Reading a Mixed Surface: Notes on a Designed Binder for Ketosteroid Isomerase

The target is a ketosteroid isomerase from Micrococcales, a relative of the enzymes that shift a double bond within steroid substrates. The site poses a mixed chemical problem. Greasy and aromatic side chains lie beside acidic and basic ones, and loops expose backbone groups that can hydrogen-bond. A binder must cover the nonpolar parts without burying charge badly, and satisfy the polar parts without losing its fit.

Structures and outcomes alike are computed here; no laboratory measurement of affinity supports them.

Target sequence: MQRESGDAHIRRYYEVVDAGDVEGVLDIFTDDATYCRPGYEPMAGREALRAFYSGDRVIESGRHSVTSLLIDGDEAFVRGEFNGVLKDGSDAHLEFADFFRFGAGDHIAYRQTYFYAPLV

Starting binder, a 90-residue minibinder: SEEEEEEEEELEGLSDEEREKRIKRILKKAKEYLKKFKGRGGTDEALEKIRKIIKQLKKMLENGDFQYKDILELLRKLRQLVAQFFVGQN

Predicted complex (target, then binder):
Amino acid sequence: MQRESGDAHIRRYYEVVDAGDVEGVLDIFTDDATYCRPGYEPMAGREALRAFYSGDRVIESGRHSVTSLLIDGDEAFVRGEFNGVLKDGSDAHLEFADFFRFGAGDHIAYRQTYFYAPLV
Amino acid sequence: SEEEEEEEEELEGLSDEEREKRIKRILKKAKEYLKKFKGRGGTDEALEKIRKIIKQLKKMLENGDFQYKDILELLRKLRQLVAQFFVGQN
């Protein structure tokens, strides 16, 4: 049995992100992980990820809900929703997909986020 | 949603003077978000998207064209862009 499954790492990732636990998030990634998402150049390595997750808060609170999770080998796809509130009191709702590739110990070595909602 | 319907009804009921003030507030907020995008290393593409919203808001003020549906569209587009840029950074 592998020490920790990729399923558990992915579900824990969203839990610690929602809790605002920056060090918990970083512990789920490998040391050399890359995160790609719309709006940013690829963020590679622990310090780039720390800077990303430690930024000024614009979102007051929210919750990621996983609606589908498929794992095949060292890859996973998530389909999900985010529901939250911005600091100005307005609601935020996003539909997203994430691609994950696992590395050592089923930690996340690569993450790519896609957003459904068009900006038009 | 009930909140979206209430917001649309509120905007629809505003006078042109009230709509102008609302556009100015949205414009101020959009400029503040542009600074945050830059400070967080937003790509040129992300910066251009918010700059387009800013340009459209300025054009509405310049032309005096305060249709509530246009205000609502730009406001919701700004919120969606901001949410996409900042989600996961709590």
């Amino acid at each position: 049995m592998q020490r920790e499954s990729g399923d558990a790492h992915i579900r824990r990732y969203y839990e610690v992100v929602d809790a605002g636990d920056v060090e918990g998030v970083l512990d789920i990634f490998t040391d050399d992980a890359t995160y790609c998402r719309p709006g940013y150049e690829p963020m590679a390595g622990r310090e780039a990820l720390r800077a990303f997750y430690s930024g000024d808060r614009v979102i007051e609170s929210g919750r990621h809900s996983v609606t589908s999770l498929l794992i095949d080998g060292d890859e996973a796809f998530v389909r999900g929703e985010f529901n939250g509130v911005l600091k100005d009191g307005s609601d935020a709702h996003l539909e997203f997909a994430d691609f994950f590739r696992f590395g050592a110990g089923d930690h996340i070595a690569y993450r790519q986020t896609y957003f459904y909602a068009p900006l038009v | 949603s009930e909140e979206e319907e209430e917001e649309e009804e509120e905007l629809e009921g505003l006078s042109d003077e009230e709509r102008e003030k609302r556009i100015k507030r949205i414009l101020k907020k959009a400029k503040e978000y542009l600074k945050k995008f830059k400070g967080r290393g937003g790509t040129d593409e992300a910066l251009e998207k918010i700059r387009k919203i800013i340009k459209q808001l300025k054009k509405m003020l310049e032309n005096g064209d305060f249709q509530y549906k246009d205000i609502l569209e730009l406001l919701r587009k700004l919120r969606q862009l901001v949410a996409q840029f900042f989600v996961g950074q709590n």

In the starting model, the binder's helix 4 and the loop after it met the target's R37, Y40, V58, I59, F82, L94, F115 and L119. Helix 2 reached V58, G55 and D88, while T43, in the loop after helix 2, paired with the target's G39. Each trial below was compared with the parent sequence, meaning the best design so far.

1. Here's my read on Q80K/V87L/G88A: probably a loss in affinity, so the parent sequence stayed as it was. Q80, on helix 4, had touched the target's L119, and K80 still did. In the following loop, V87 had lain against I59, F82, L94 and F115. L87 gave up I59, met H64 and F96, and kept its backbone hydrogen bond to R37. A88 made only glancing contacts, as G88 had. Leucine's extra size may have suited this crowded spot less well, though three changes came together.

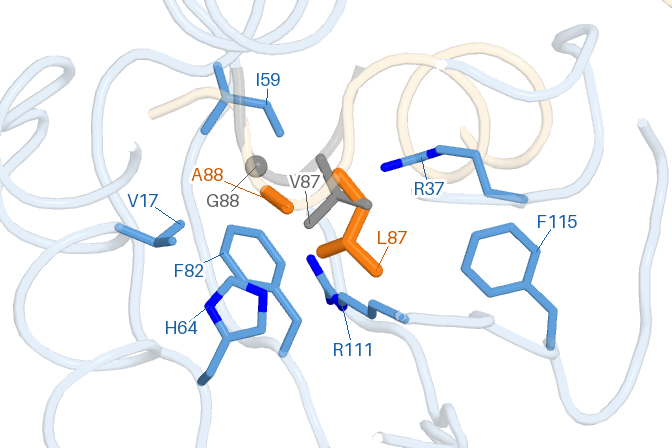
V87L and G88A near target residues R37, H64, F82 and F115, with the old side chains in gray, the new ones in orange and the target's residues in blue. Each close-up shows one of several predicted models, with close polar atoms joined by dashes; the text follows the consensus of the predictions, so the two can differ.

2. Here K36M/F85M/Q89S was predicted to keep binding steady, and the parent sequence was retained. On helix 2, K36 had touched the target's V58; M36 touched V58 and D56. On helix 4, F85 had covered G39 and Y40, whereas M85 moved to V120 and lost its backbone bond to R37. In the loop, S89 kept Q89's contact with F52 but not its hydrogen bond to Y40. Gains and losses may have offset one another.

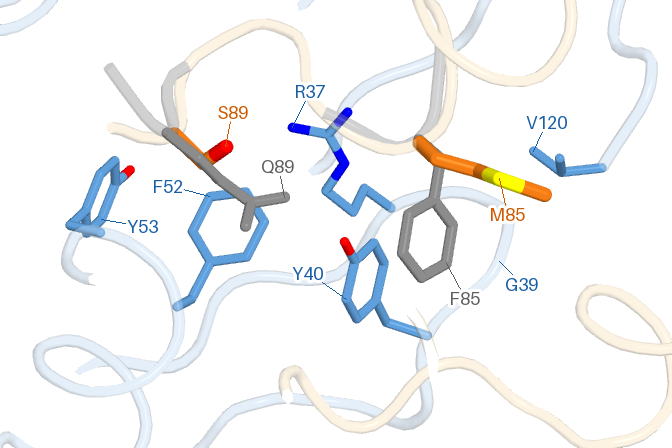
F85M and Q89S near target residues R37, Y40, F52 and V120.

3. Predicted affinity for the target after K29R/R40A/N90Y: unchanged, with no new parent. On helix 2, R29 added a salt bridge to the target's D88, which K29 had only touched. A40 lost the hydrogen bond that R40's side chain had made to the backbone of F52. At the end of the chain, N90 had made little contact, but Y90 lay against V17, I59 and F82 and hydrogen-bonded to D18 and H64. The new aromatic contacts may have been offset by the loss at position 40.

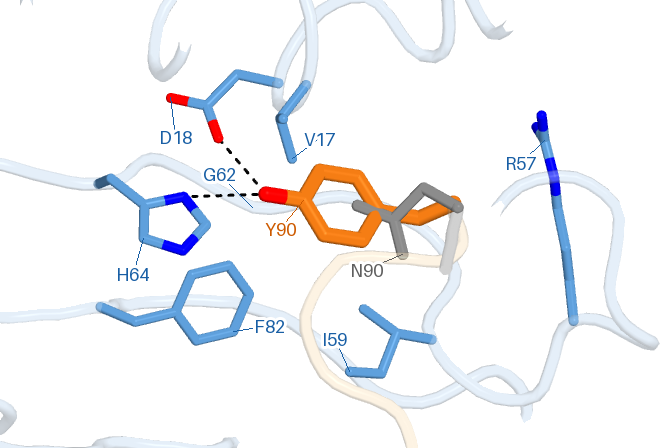
N90Y near target residues V17, D18, I59, H64 and F82.

4. Where R40W/R79Q/V87T was made, this binder's predicted affinity slipped, so the parent sequence stood. W40, on helix 2, actually gained ground, meeting the target's Y40, F52, G55 and D56. On helix 4, Q79 lost R79's contact with S90. In the loop, T87 kept the backbone bond to R37 and the contacts with F82 and L94, but lost I59 and F115. Threonine's polar hydroxyl was probably a poorer match for that nonpolar group than valine, though the trial does not isolate it.

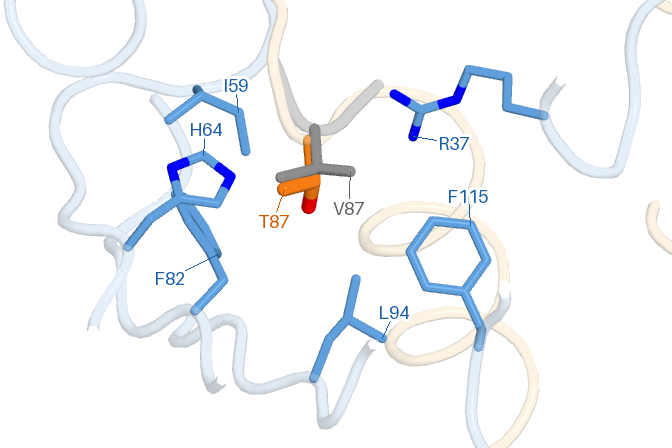
V87T near target residues R37, I59, F82, L94 and F115.

5. Mutation R79K/F85H: predicted binding weakened relative to the parent sequence, which was kept. Both positions are on helix 4. K79 lost R79's contact with the target's S90. F85 had lain against G39 and Y40, with backbone bonds to R37 and Y40; H85 kept only the backbone bond to Y40. Y33 gained a hydrogen bond to D88. Histidine is more polar than phenylalanine, which plausibly made it a weaker cover for Y40.

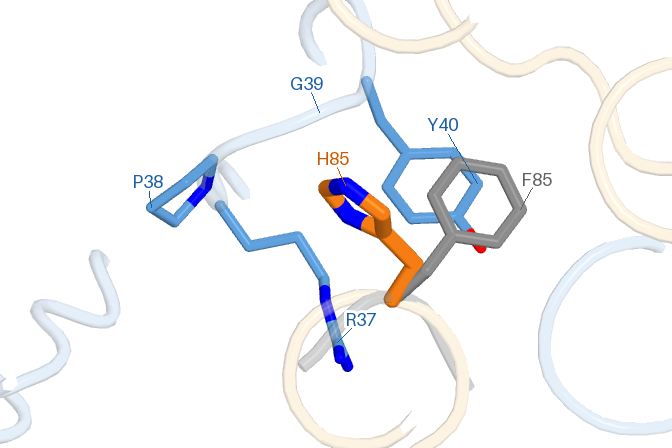
F85H near target residues R37, G39 and Y40.

6. Here's my read on R40S/G41H/F86M: probably a large loss in affinity, and the parent sequence was unchanged. At the end of helix 2, S40 lost R40's side-chain hydrogen bond to the backbone of the target's F52. Next to it, H41 made only slight contact with P38 and Y40. On helix 4, F86 had covered V58 and I59, while M86 covered V58 alone. Losing the aromatic ring there may have mattered, but the three changes cannot be separated.

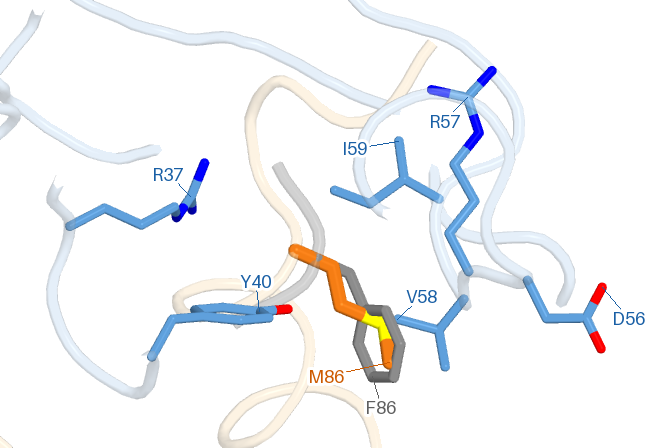
F86M near target residues Y40, R57, V58 and I59.

7. Here R40P/Q80V was predicted to keep binding steady, so nothing was carried forward. P40, at the end of helix 2, lost the hydrogen bond to the backbone of the target's F52 and the contact with G55. On helix 4, V80 gave up Q80's contact with L119 and only grazed L94. T43's side chain gained a hydrogen bond to the backbone of G39, which may have offset part of this. The contacts do not fully explain why the change cost so little.

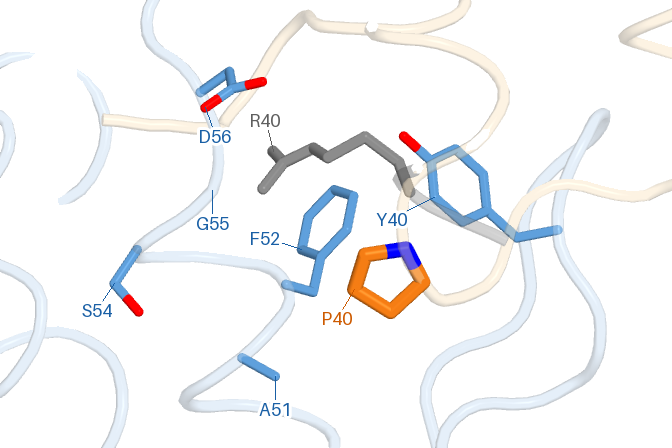
R40P near target residues Y40, F52, G55 and D56.

8. Predicted affinity for the target after V82L/A83K/Q89G: sharply reduced, and the parent sequence held. The whole binder settled differently on the target. On helix 4, L82 lost V82's slight contacts with V58 and L86, while K83 still touched L94. In the loop, G89 lost Q89's contacts with Y40 and F52, though its backbone bonded to H64 and R111. Placing lysine's charge beside nonpolar L94 was probably unfavorable, but any of the three could have contributed.

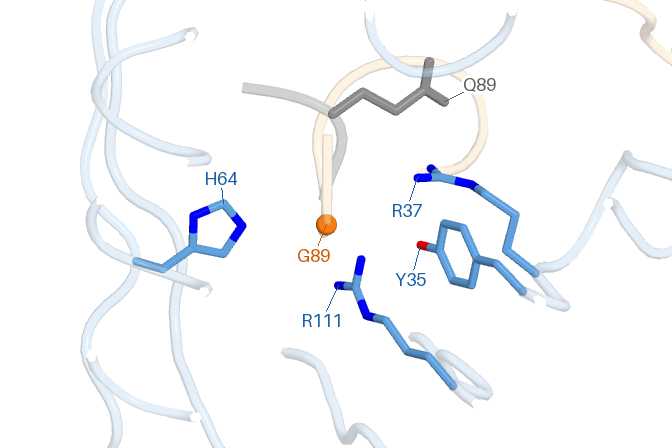
Q89G near target residues Y35, R37, H64 and R111, with the old binder laid onto the new pose.

9. Where A83V/V87A/Q89S was made, this binder's predicted affinity climbed, and the triple mutant became the new parent sequence. On helix 4, V83 kept the contact with the target's L94 and added A92. In the loop, A87 touched only F82 of V87's former neighbors but kept its backbone bond to R37, and S89 kept F52 while losing the bond to Y40. Elsewhere, K36 gained D56 and a side-chain hydrogen bond to the backbone of R57. Valine's larger nonpolar surface at 83 may have helped, but no single change can be credited.

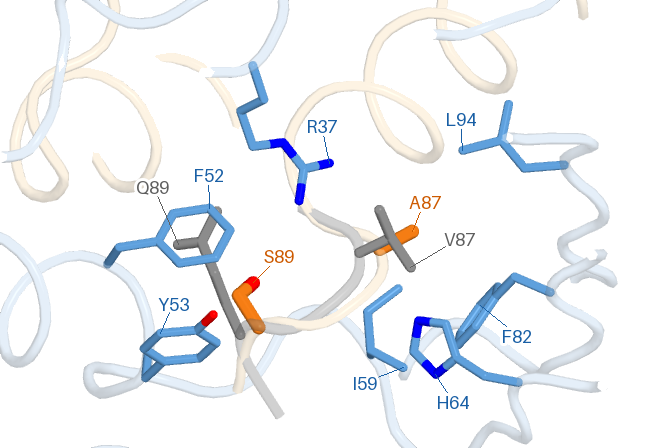
V87A and Q89S near target residues R37, F52, I59, F82 and L94.

10. Mutation K36M/R40K: predicted binding improved relative to the parent sequence, and the pair was carried forward. Both lie on helix 2. M36 kept D56 and gained the target's V58, at the price of K36's hydrogen bond to the backbone of R57. K40's side chain bonded to the backbone of A51, F52 and S54, where R40 had reached F52, S54 and D56. On helix 4, R79 gained a salt bridge to D88. Methionine probably suited V58 better than a charged lysine, though the pair was not split.

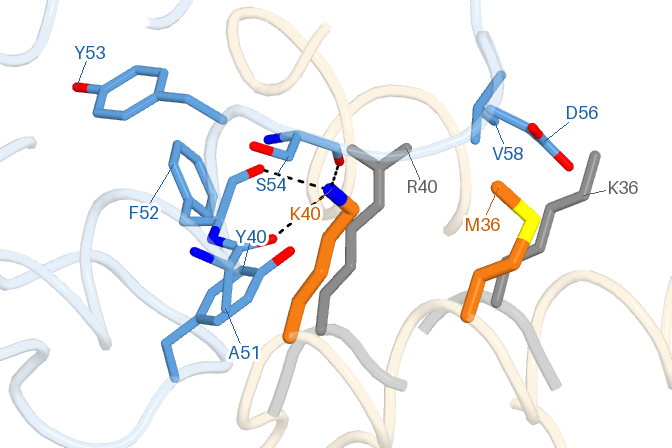
R40K and K36M near target residues A51, F52, S54, D56 and V58.

11. Here's my read on G41D/E45F/A87R: probably a large loss in affinity, so the parent sequence remained. The model gave no trustworthy placement for this version, so its new contacts cannot be read. In the parent, G41 in the loop had paired backbone to backbone with the target's E41, E45 on helix 3 had brushed V120, and A87 had touched F82 while its backbone bonded to R37. Arginine's bulk and charge were probably ill suited to the space beside F82, but the other two changes may share the blame.

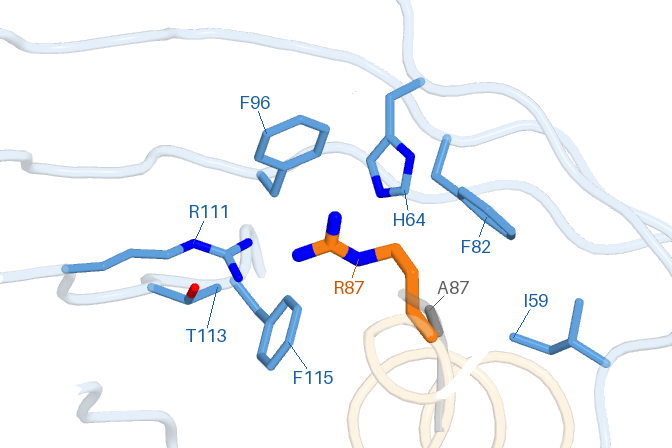
A87R near target residues I59, H64, F82, R111 and F115.

12. Here K49L/F85M was predicted to lower binding, and the parent sequence was kept. On helix 3, L49 held K49's contact with the target's V120 and added L119. On helix 4, M85 kept the backbone bond to Y40 but lost F85's contact with V120. R79 also lost its hydrogen bond to S90, and F86 its contact with I59. Loss of the aromatic ring at 85 is a plausible cause. Yet F85M had come through trial 2 without a predicted penalty, in other company, so the case is open.

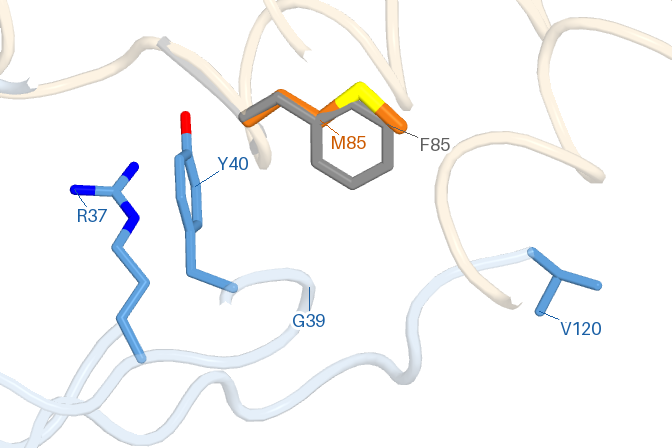
F85M near target residues R37, G39, Y40 and V120.

13. Predicted affinity for the target after K21E/G42A: reduced, with the parent sequence left in place. Neither K21, on helix 2, nor its replacement E21 met the target. In the loop, G42 had only brushed G39 and Y40, and A42 only brushed G39. The clearer losses were elsewhere: M36 left D56 and V58, and F37 left G39. K49 gained contact with L119. The added methyl group at 42 may have disturbed a tight loop, but the contacts do not settle which change was responsible.

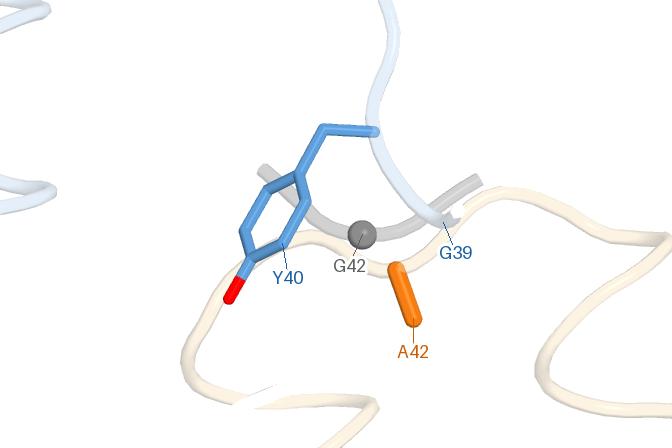
G42A near target residues G39 and Y40.

14. Where F86Y/A87V/N90L was made, this binder's predicted affinity slipped, and the parent sequence was not replaced. On helix 4, Y86 kept F86's contacts with the target's V58 and I59. In the loop, V87 regained L94 and F115, so more contact did not bring a better prediction. N90's side chain had bonded to the backbone of G55; L90 made only passing contacts. Leucine's side chain cannot hydrogen-bond, which may explain part of the loss.

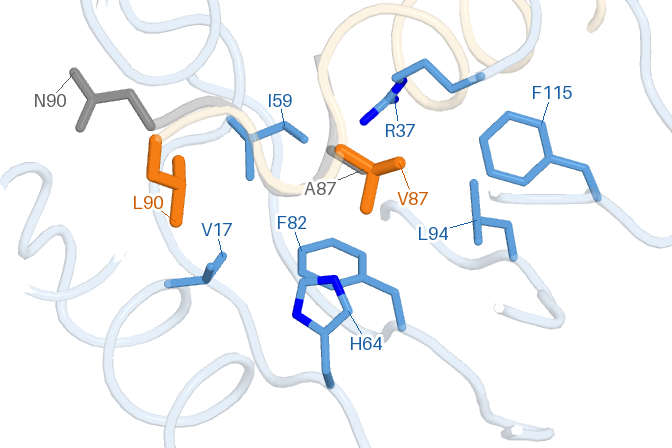
N90L and A87V near target residues V17, R37, I59, F82 and F115.

15. Mutation M36N/T43W: predicted binding was far weaker than that of the parent sequence, which was retained. On helix 2, N36 lost M36's contacts with the target's D56 and V58. In the loop, W43 kept T43's backbone pairing with G39 and its contacts with G39, Y40 and E41. F37 lost G39 and Y40, and K40 lost its contact with F52. Asparagine is polar and shorter than methionine, so it was probably a poor partner for V58, though W43 cannot be cleared.

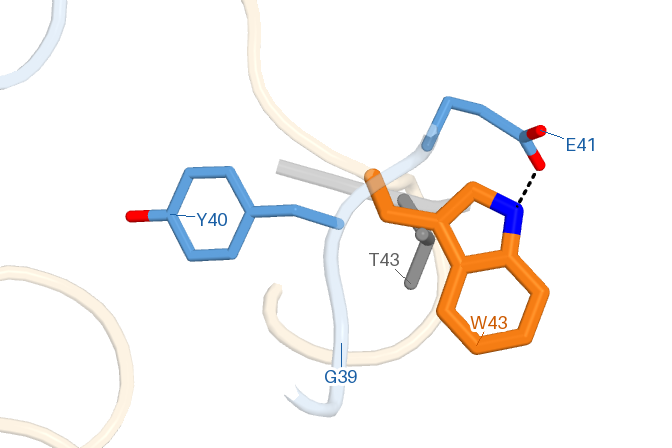
T43W near target residues G39, Y40 and E41.

16. Here's my read on E45N/Q84Y: probably a loss in affinity, so the parent sequence stood. On helix 3, N45 lost E45's faint contact with the target's V120. On helix 4, Q84's side chain had bonded to the backbone of A117 and L119. Y84 lost those bonds and the contacts with P118 and L119, but kept L94, F115 and its backbone bond to R37. Tyrosine's bulkier, aromatic side chain probably could not replace glutamine's polar role here.

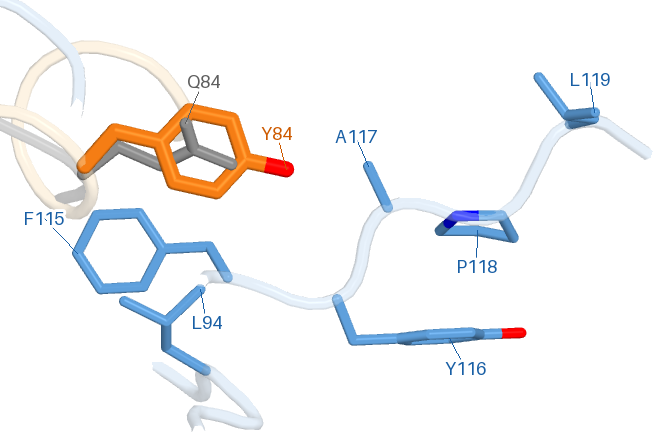
Q84Y near target residues L94, F115, A117, P118 and L119.

The overall best was the design from trial 10, which carries K36M, R40K, A83V, V87A and Q89S and was predicted to bind better than the starting binder.

Final sequence: SEEEEEEEEELEGLSDEEREKRIKRILKKAKEYLKMFKGKGGTDEALEKIRKIIKQLKKMLENGDFQYKDILELLRKLRQLVVQFFAGSN

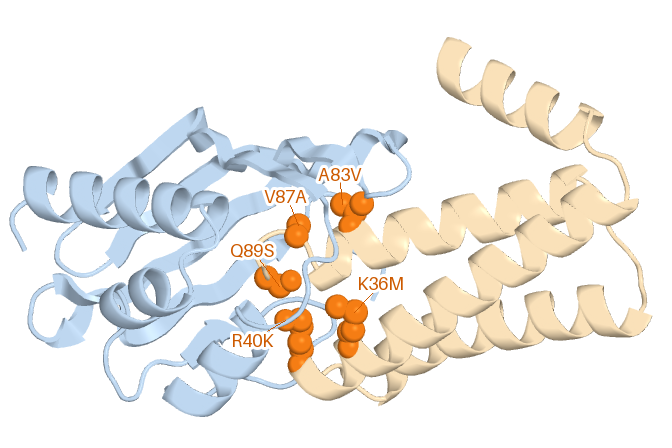
The whole final complex, with the target in pale blue, the binder in pale orange and the side chains that differ from the start shown as orange spheres.

What this target wants from a binder, as far as the predictions go, is a nonpolar core with polar groups placed precisely around it. On helix 4, they favored phenylalanine at 86, against the target's V58 and I59; methionine and even tyrosine appeared in weaker designs. Phenylalanine is also the safer choice at 85, although methionine was once neutral. At 83 they favored a modest nonpolar side chain, valine, near A92 and L94, and a lysine there came with a large loss.

In the loop at 87, the predictions favored small, nonpolar alanine. Leucine, threonine, arginine and a return to valine all appeared in weaker designs, always with other changes. Serine at 89 was neutral or part of a gain, while glycine was part of a large loss.

Polar side chains earned their place where they met the target's backbone or charges: glutamine at 84 near A117 and L119, arginine at 79 near D88 and S90, and lysine at 40 near F52. Position 40 was tolerant, however, since alanine and proline came through without a predicted penalty. At 36, methionine beside V58 was neutral once and part of a gain once, while asparagine fell in a much weaker design.

The predictions advise against charge beside L94 or F82, and against replacing the glycines at 41 and 42 without good reason. They also warn against counting contacts alone: tryptophan at 40 and valine at 87 both touched more of the target in designs predicted to be weaker. Most changes were tested in groups, so these lessons are best treated as starting points for single-mutation tests.